Reading a nanobody interface on a Micavibrio aryl-sulfate sulfotransferase

A lone phenylalanine is the only aromatic residue in a mostly helical patch of aliphatic, polar and charged side chains. The patch belongs to our target, an aryl-sulfate sulfotransferase from Micavibrio sp., possibly just one domain of it.

Target sequence: MIKRSVNIQGHATSITLEEEFWHILKAISKKTKRPIRQIVAELDEKKAPEDNLSSAIRVFVLKSVQDGSLD

The binder is a 125-residue nanobody, numbered sequentially along its chain, with binding loops CDR1, CDR2 and CDR3.

Starting nanobody: QVQLVESGGGSVQAGGSLRLSCAASGTISRIYIFGWFRQAPGKEREGVAALGTINRRTYYADSVKGRFTVSLDNAKNTVYLQMNSLKPEDTALYYCAASLGYSLREAMRGEVDYWGQGTQVTVSA

This is the structural model for those sequences.
């Protein structure tokens, strides 16, 4: 579990993810030419209000890998 | 509440090109995936192409790979389907779709939350 601070709409938000998820998130950031903070902010906005942000990120990463997004 | 409005359909000869547009409005900030589907008379609706709004990944049906391209203009909230090298078998009613889910594969199988009204594409021999 690696905790990192991410700036979302001017607020520092602490996010804790397993190393494997940080790795894939970085790969998506590189491929899409968008910083991780932007990807996380978009996921935070799109997730259901009751959902945990770290959980939303993990599901997003899982589905992205399953769809071949990083091939 | 998301509204999807397709345009750009029409008639074209085989080998020609068309570009479909889908203007999205409403609470579109929650959309993870846009997709294009088509339905020919007497056939089941099938997924044609899908695009992830965050991971920017695309998925295409085998029948259209290399000929069709899906893209997104974030500034206009408009998704496009560029259709090149059109064949008579591409004739169908084309639908724009949007999903709150994260999976392109699930979306391509019809796991979507919003549908447009459809725009007709007719390709003559």
């Amino acid at each position: 579990m690696i905790k990192r601070s991410v700036n979302i709409q001017g607020h520092a938000t602490s996010i804790t993810l397993e190393e494997e998820f940080w790795h894939i998130l970085k790969a998506i950031s590189k491929k899409t030419k968008r910083p991780i903070r932007q990807i996380v902010a978009e996921l935070d906005e799109k997730k259901a209000p009751e959902d945990n942000l770290s959980s939303a990120i993990r599901v997003f990463v899982l589905k992205s890998v399953q769809d071949g997004s990083l091939d | 509440q998301v509204q999807l409005v397709e345009s750009g359909g029409g008639s074209v000869q085989a080998g020609g090109s068309l570009r479909l547009s889908c203007a999205a409005s409403g609470t579109i900030s929650r959309i993870y995936i846009f997709g294009w589907f088509r339905q020919a008379p007497g056939k089941e609706r099938e997924g044609v192409a899908a695009l992830g709004t965050i991971n920017r990944r695309t998925y295409y049906a085998d029948s259209v790979k290399g000929r069709f391209t899906v893209s997104l203009d974030n500034a206009k909230n408009t998704v496009y389907l560029q259709m090149n090298s059109l064949k008579p078998e591409d004739t169908a009613l084309y639908y724009c779709a949007a999903s709150l889910g994260y999976s392109l594969r699930e979306a391509m199988r019809g796991e979507v939350d919003y549908w447009g009204q459809g725009t007709q594409v007719t390709v003559s021999a």

All structures and binding effects here are calculated, and only experiments could confirm them. Each mutant is built from and compared with the reference, the best design so far. We begin with the starting nanobody, whose placement on the target is uncertain.

What does R105N do? It replaces a long, positive CDR3 side chain, with no reliable contacts yet, by a short neutral amide.

Prediction: The mutant ranks level with the reference and is set aside. Its placement is still unresolved, so there are no contacts to interpret.

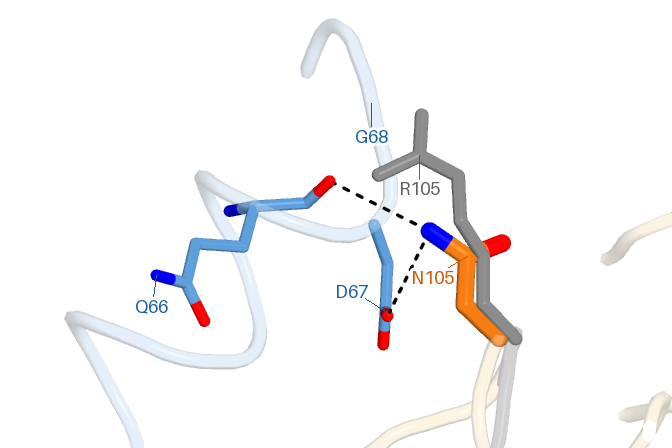
R105N near target Q66, D67 and G68, with the old side chain gray, the new one orange and target residues blue. These views use one predicted model apiece and draw its polar contacts as dashes; a bond that most other predictions lack is treated as absent in the text.

Does R56G matter? It removes the side chain of a CDR2 arginine whose partners are likewise unknown.

Prediction: It scores below the reference. Glycine offers little surface and may loosen the loop, though without a dependable model this is conjecture.

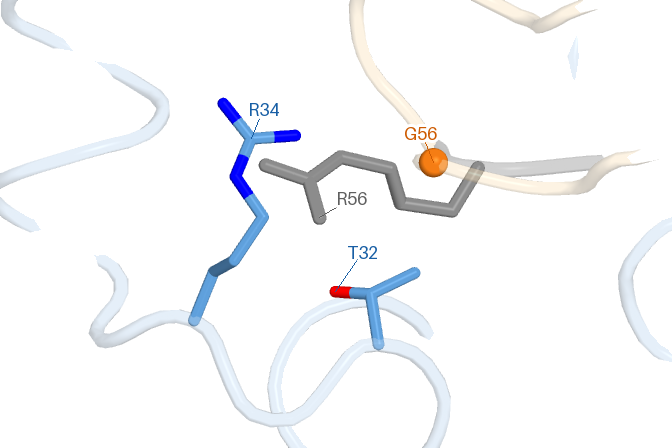
R56G beside target T32 and R34.

What about N55K, next door? The asparagine has no established contacts, and lysine adds length and positive charge.

Prediction: This is a poorer predicted binder. The complex remains ill defined and offers no explanation.

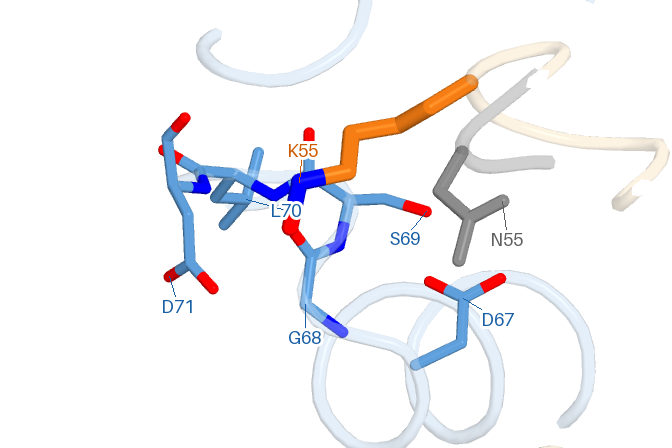
N55K near target D67, G68 and S69, with the old binder laid onto the new pose.

How does Y32K fare? In CDR1, an aromatic ring with no known partner gives way to a flexible, positive chain.

Prediction: It ranks higher and becomes the reference. A defined interface appears, with binder K32 lying against target K46 and hydrogen bonding to its backbone. Two lysines may seem an odd pair, but their hydrocarbon stems can touch while one amine reaches a backbone carbonyl, which may help fix the binder in place.

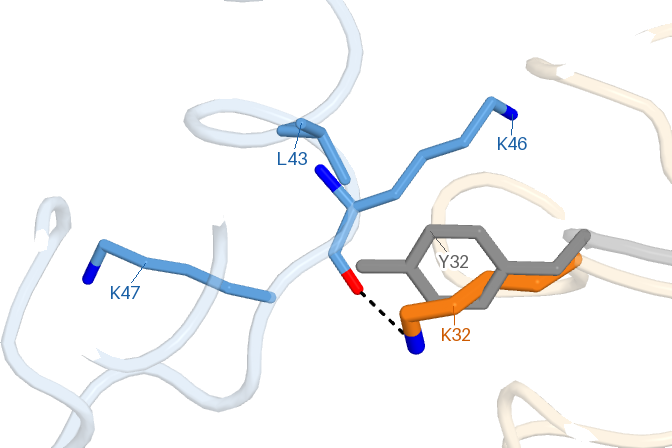
Y32K beside target L43, K46 and K47.

Will E111D register? It shortens an acidic CDR3 residue that has no lasting contact with the target.

Prediction: The change is predicted to be harmless but brings no gain, and is not kept. The aspartate also stays out of the interface, as expected of so modest a swap.

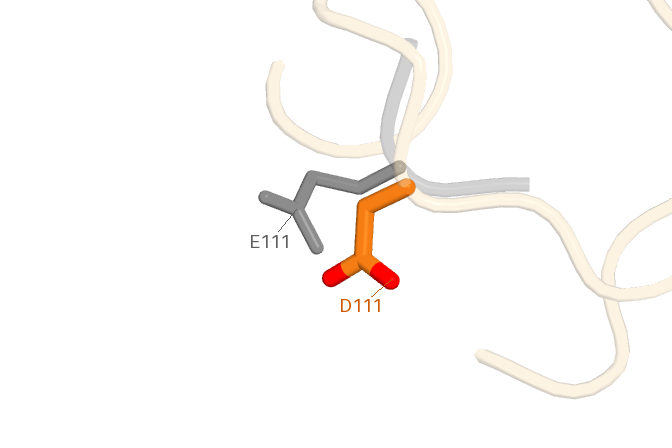
E111D, with no target residue close enough to draw.

What happens with R56Y? Binder R56 now rests against target T32 and R34, close to the latter's positive charge.

Prediction: It is predicted to improve binding and is carried forward. Y56 stays against target R34, probably replacing charge repulsion with a ring suited to an arginine's flat end. The surroundings shift too: binder N55 meets target T32 and I39, and binder Y102 meets L43. Meanwhile, hydrogen bonds from binder I31 to target K46 and binder N55 to target S64 disappear, as does the packing of binder L104 against target D67.

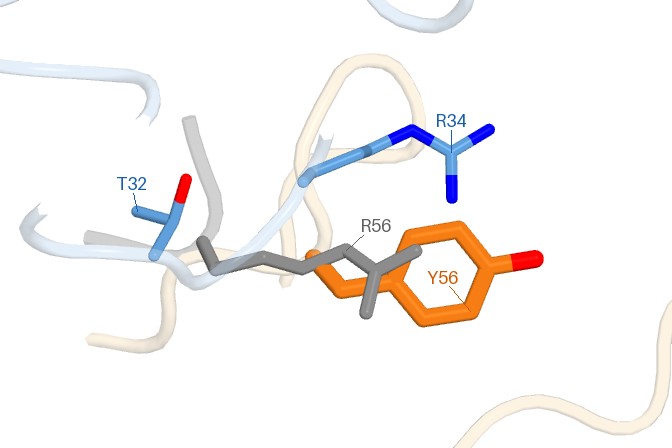
R56Y beside target T32 and R34.

How does the interface respond to S103F? This small CDR3 serine touches target K63 and hydrogen bonds to target D67.

Prediction: The mutant scores far below the reference, and its position on the target becomes uncertain. Phenylalanine cannot supply the hydrogen bond and probably crowds a space that fits serine.

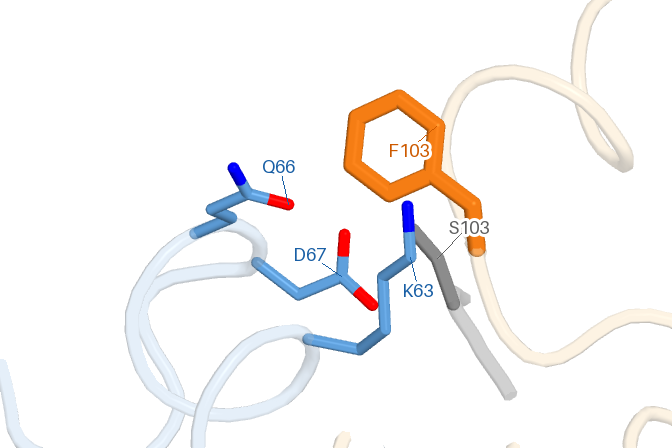
S103F among target K63, Q66 and D67.

And R57H? This CDR2 arginine hydrogen bonds to the backbone of target G68 and to S69, which it also leans against.

Prediction: This is a better predicted binder and the new reference. H57 hydrogen bonds to the target's D67 backbone and lies along D67, G68 and S69. Binder R30 reaches target K46, and the hydrogen bonds from binder I31 and N55 return, while the contacts that N55 and Y102 gained with R56Y go. The compact ring may let the loops settle differently, spreading the benefit beyond one residue.

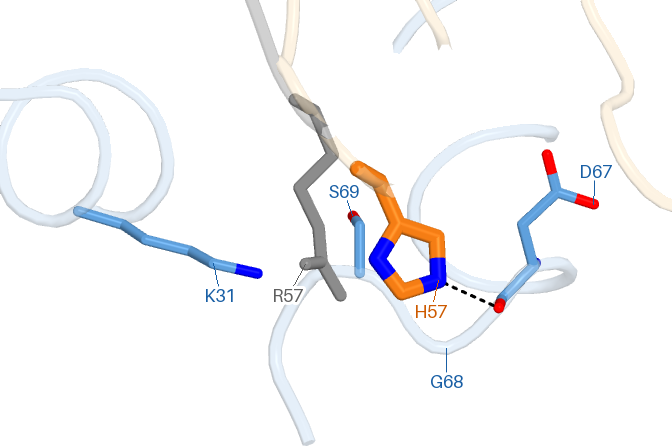
R57H beside target K31, D67, G68 and S69.

What follows from H57F? It keeps a ring but removes the nitrogens of the histidine bonded to target D67.

Prediction: It scores about the same, so histidine stays. F57 turns toward target I28, K31 and T32 while still touching S69, and the hydrogen bonds from binder I31 and N55 are lost. New nonpolar contact seems to offset the missing polar links.

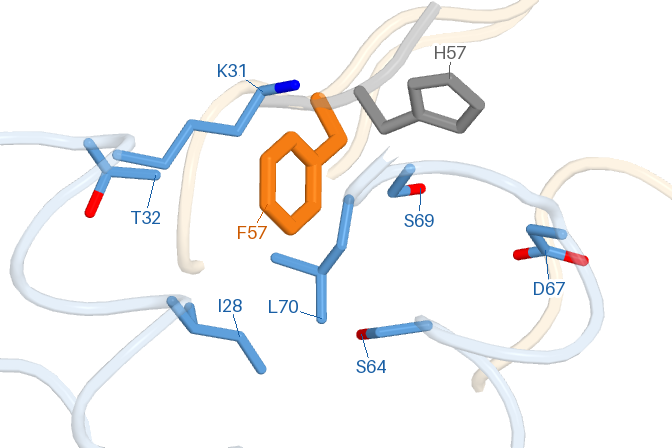
H57F among target I28, K31, T32, D67 and S69.

What comes of Y56D+Y102L? In the reference, binder Y56 covers target T32 and R34, and Y102 in CDR3 sits against target V59, F60 and K63.

Prediction: The pair ranks much lower, with no trustworthy placement. Aspartate could in principle pair with target R34, and leucine is hydrophobic, yet both give up a broad ring. Lost surface is a plausible cause, but we cannot divide it between the changes.

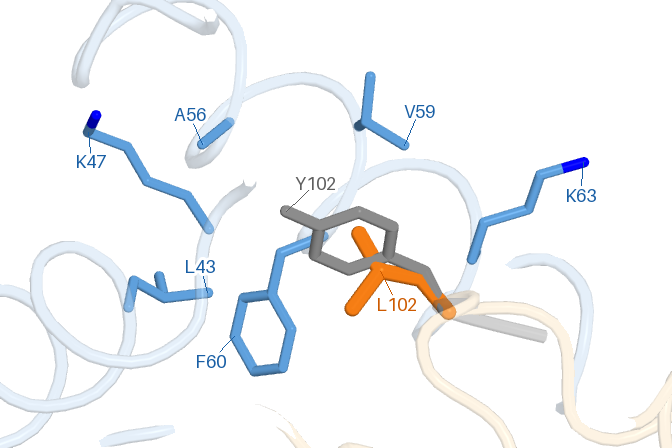
Y102L near target L43, V59, F60 and K63, with the mutant laid onto the earlier pose.

Does L104R suit its neighbourhood? This CDR3 leucine touches the acidic target residue D67 and hydrogen bonds to it through its own backbone.

Prediction: It is predicted to impair binding severely, and the modelled complex loses definition. A nearby opposite charge does not guarantee a salt bridge. Arginine may disturb the loop shape that presents the backbone to D67.

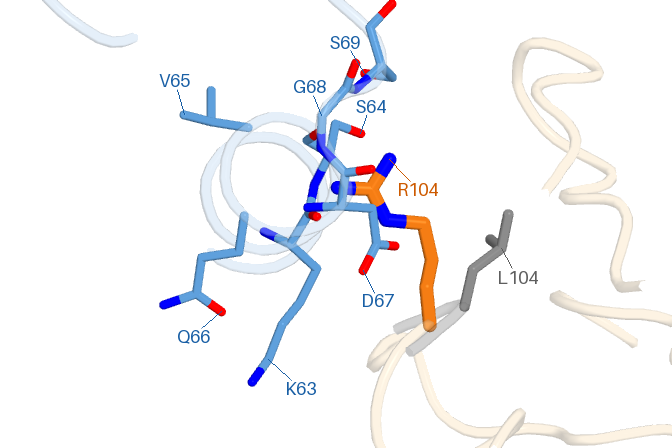
L104R near target K63, Q66 and D67, with the mutant laid onto the earlier pose.

What does Y56G do in this setting? It takes away the ring lying over target T32 and R34.

Prediction: This is a far poorer predicted binder. G56 only grazes target R34. Binder N55 picks up target T32 but loses its bond to S64, and binder R30 and I31 let go of target K46. Glycine, like tyrosine, avoids charge repulsion, so the ring itself appears to contribute.

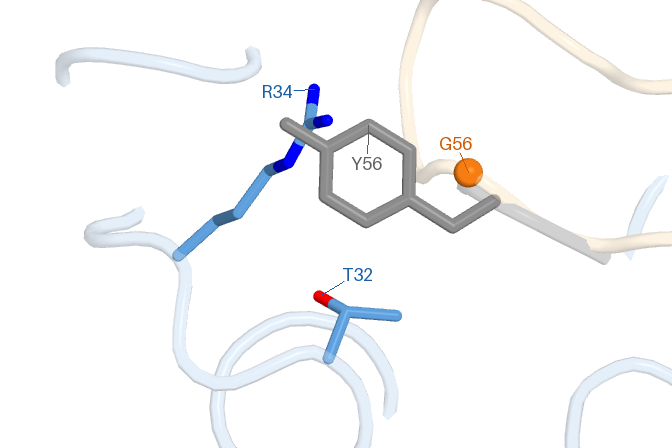
Y56G beside target T32 and R34.

How about R30T? This CDR1 arginine stretches along target K46 and P49, and threonine is short, branched and neutral.

Prediction: The mutant scores well below the reference and can no longer be placed reliably. Although it removes a positive charge near a lysine, threonine probably lacks the reach to cover this target loop.

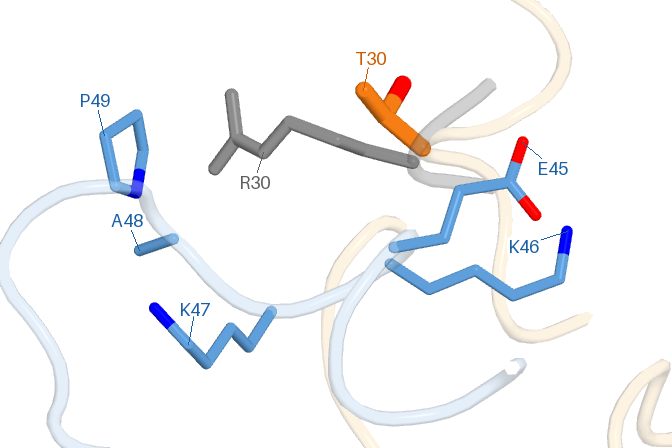
R30T near target K46, A48 and P49, with the mutant laid onto the earlier pose.

What is the effect of E106W? This CDR3 glutamate forms a salt bridge with target K63.

Prediction: The change is predicted to be harmful. Tryptophan can lie favorably against a lysine, but here it hardly reaches K63, so the charge pair seems to be lost with little in return.

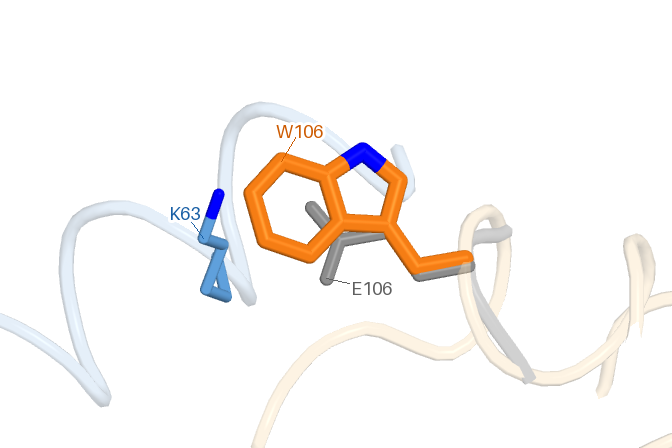
E106W beside target K63.

Where does K32Y+H57S land? Binder K32 holds target K46 by packing and a backbone hydrogen bond, while binder H57 bonds to target D67 and lines D67 through S69.

Prediction: It lands far below the reference in rank. Y32 touches target F60 instead of K46, S57 keeps only target S69, with a hydrogen bond, and binder N55 gains a backbone bond to target K31. Both ends of the interface are altered, so either change could be responsible.

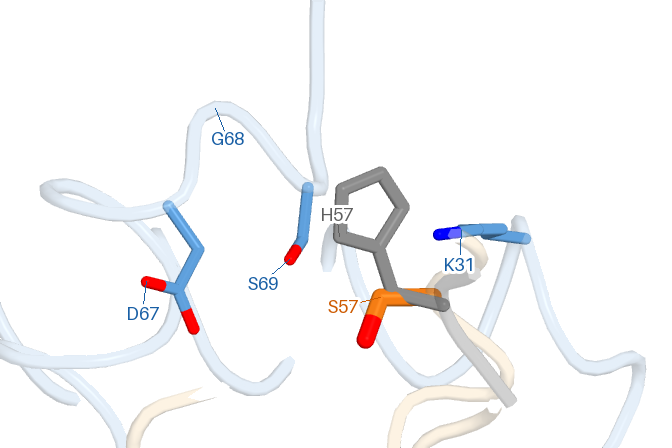
H57S near target K31, D67, G68 and S69.

What about I54H+L104Y? In CDR2, I54 nestles against target L43, K46 and F60, and its backbone bonds to target R34. Binder L104 still holds target D67.

Prediction: Together they are predicted to be very harmful, leaving the binding geometry unresolved. Histidine brings polarity to a greasy patch, and tyrosine adds bulk beside target D67. Either could be the trouble.

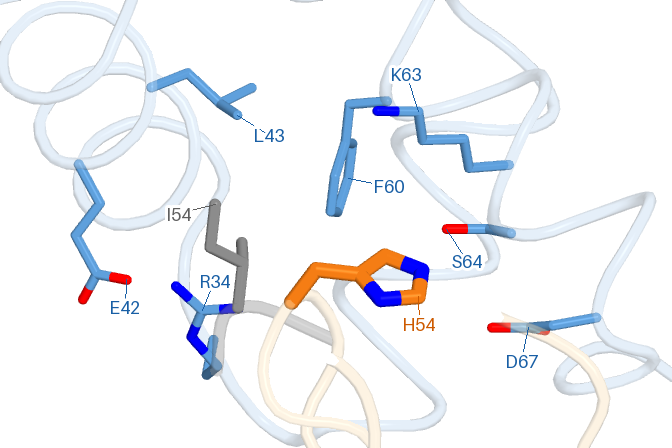
I54H among target R34, L43 and F60.

How does R30L+K32Y compare? Both positive CDR1 residues touch target K46, with R30 extending to P49 and K32 bonding to the K46 backbone.

Prediction: It scores far below the reference. Both replacements still touch target K46, but the P49 contact and that hydrogen bond are gone. Farther away, binder H57 slips off target G68 and binder R105 off D67. Mere contact with K46 seems insufficient. The result agrees with the earlier mutants at both positions, without separating the two effects.

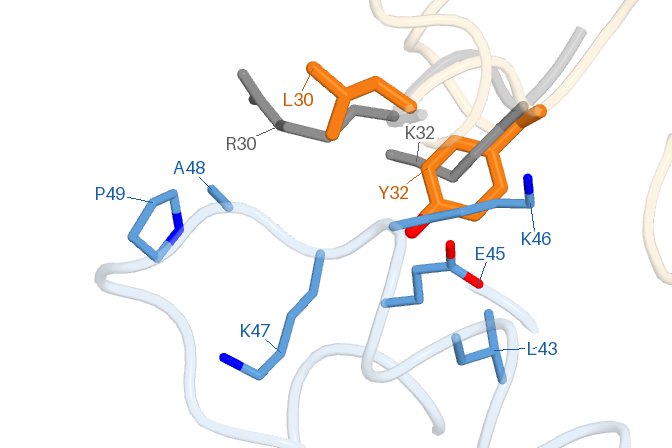
R30L+K32Y near target K46, A48 and P49.

What does N55A+H57F do? Binder N55 touches target F60 and hydrogen bonds to S64, and binder H57 lies along target D67 through S69, bonded to the D67 backbone.

Prediction: It is a much better predicted binder and becomes the reference. A55 merely brushes target I28, T32, R34 and F60, while F57 rests against target I28, K31, T32 and S69. Binder Y102 regains target L43, and binder L104 stops packing against D67. H57F alone was neutral on the same reference, so N55A makes the difference here, although it was never tried alone. With F57, asparagine had lost its bond to S64, and alanine may spare the binder from burying an unpaired polar group.

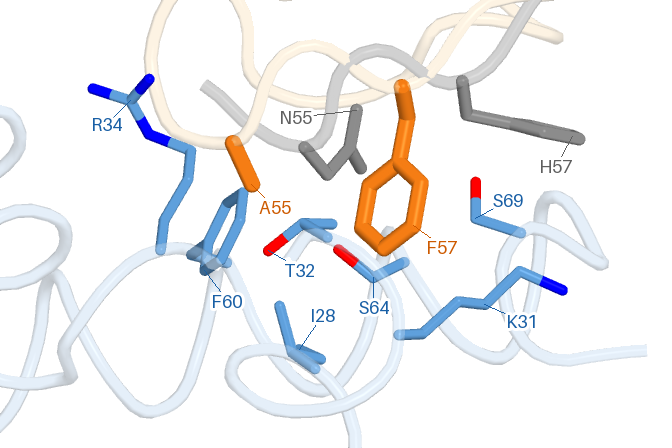
N55A+H57F among target I28, K31, T32, R34, F60, S64 and S69.

The best design overall is this one, which differs from the start by Y32K+N55A+R56Y+R57F. It ranks far higher than the start and has a confidently predicted interface.

Final nanobody: QVQLVESGGGSVQAGGSLRLSCAASGTISRIKIFGWFRQAPGKEREGVAALGTIAYFTYYADSVKGRFTVSLDNAKNTVYLQMNSLKPEDTALYYCAASLGYSLREAMRGEVDYWGQGTQVTVSA

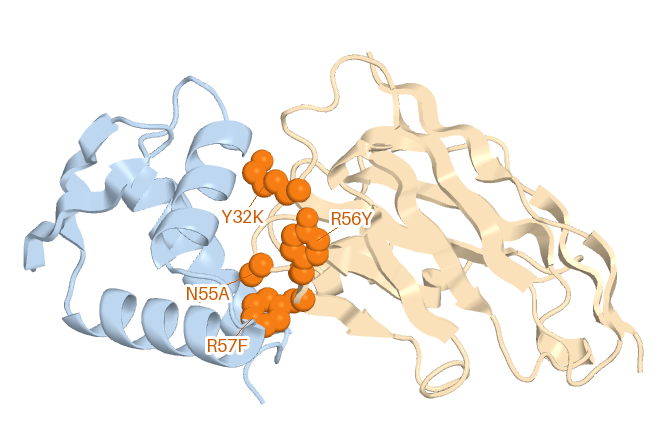
The final complex, with the target pale blue, the binder pale orange and side chains that differ from the start as orange spheres.

So what does this target want from a binder? The predictions favor nonpolar cover for its L43 and F60, supplied by binder I54 and Y102, though these two were only changed in pairs. In CDR2 they favor a small alanine at 55 together with a phenylalanine at 57 that reaches target I28, K31 and T32. Between them, a tyrosine at 56 lies against target R34.

Around target K46, the models favor the long side chains of binder R30 and K32, the latter bonding to the target backbone, with binder T53 adding another hydrogen bond. At target K63 and D67 they favor precise polar contacts: a small hydroxyl at binder 103, an acid at 106 for the salt bridge, and leucine at 104, whose backbone joins that of R105 in bonding to D67.

The predictions disfavor a short side chain at binder 30, a return to tyrosine at 32, glycine or a repelling charge at 56, large aromatics at 103 or 106, and arginine at 104. They also caution against counting hydrogen bonds or matching charges by proximity alone, since the largest predicted gain in a single step comes with giving up two polar side chains.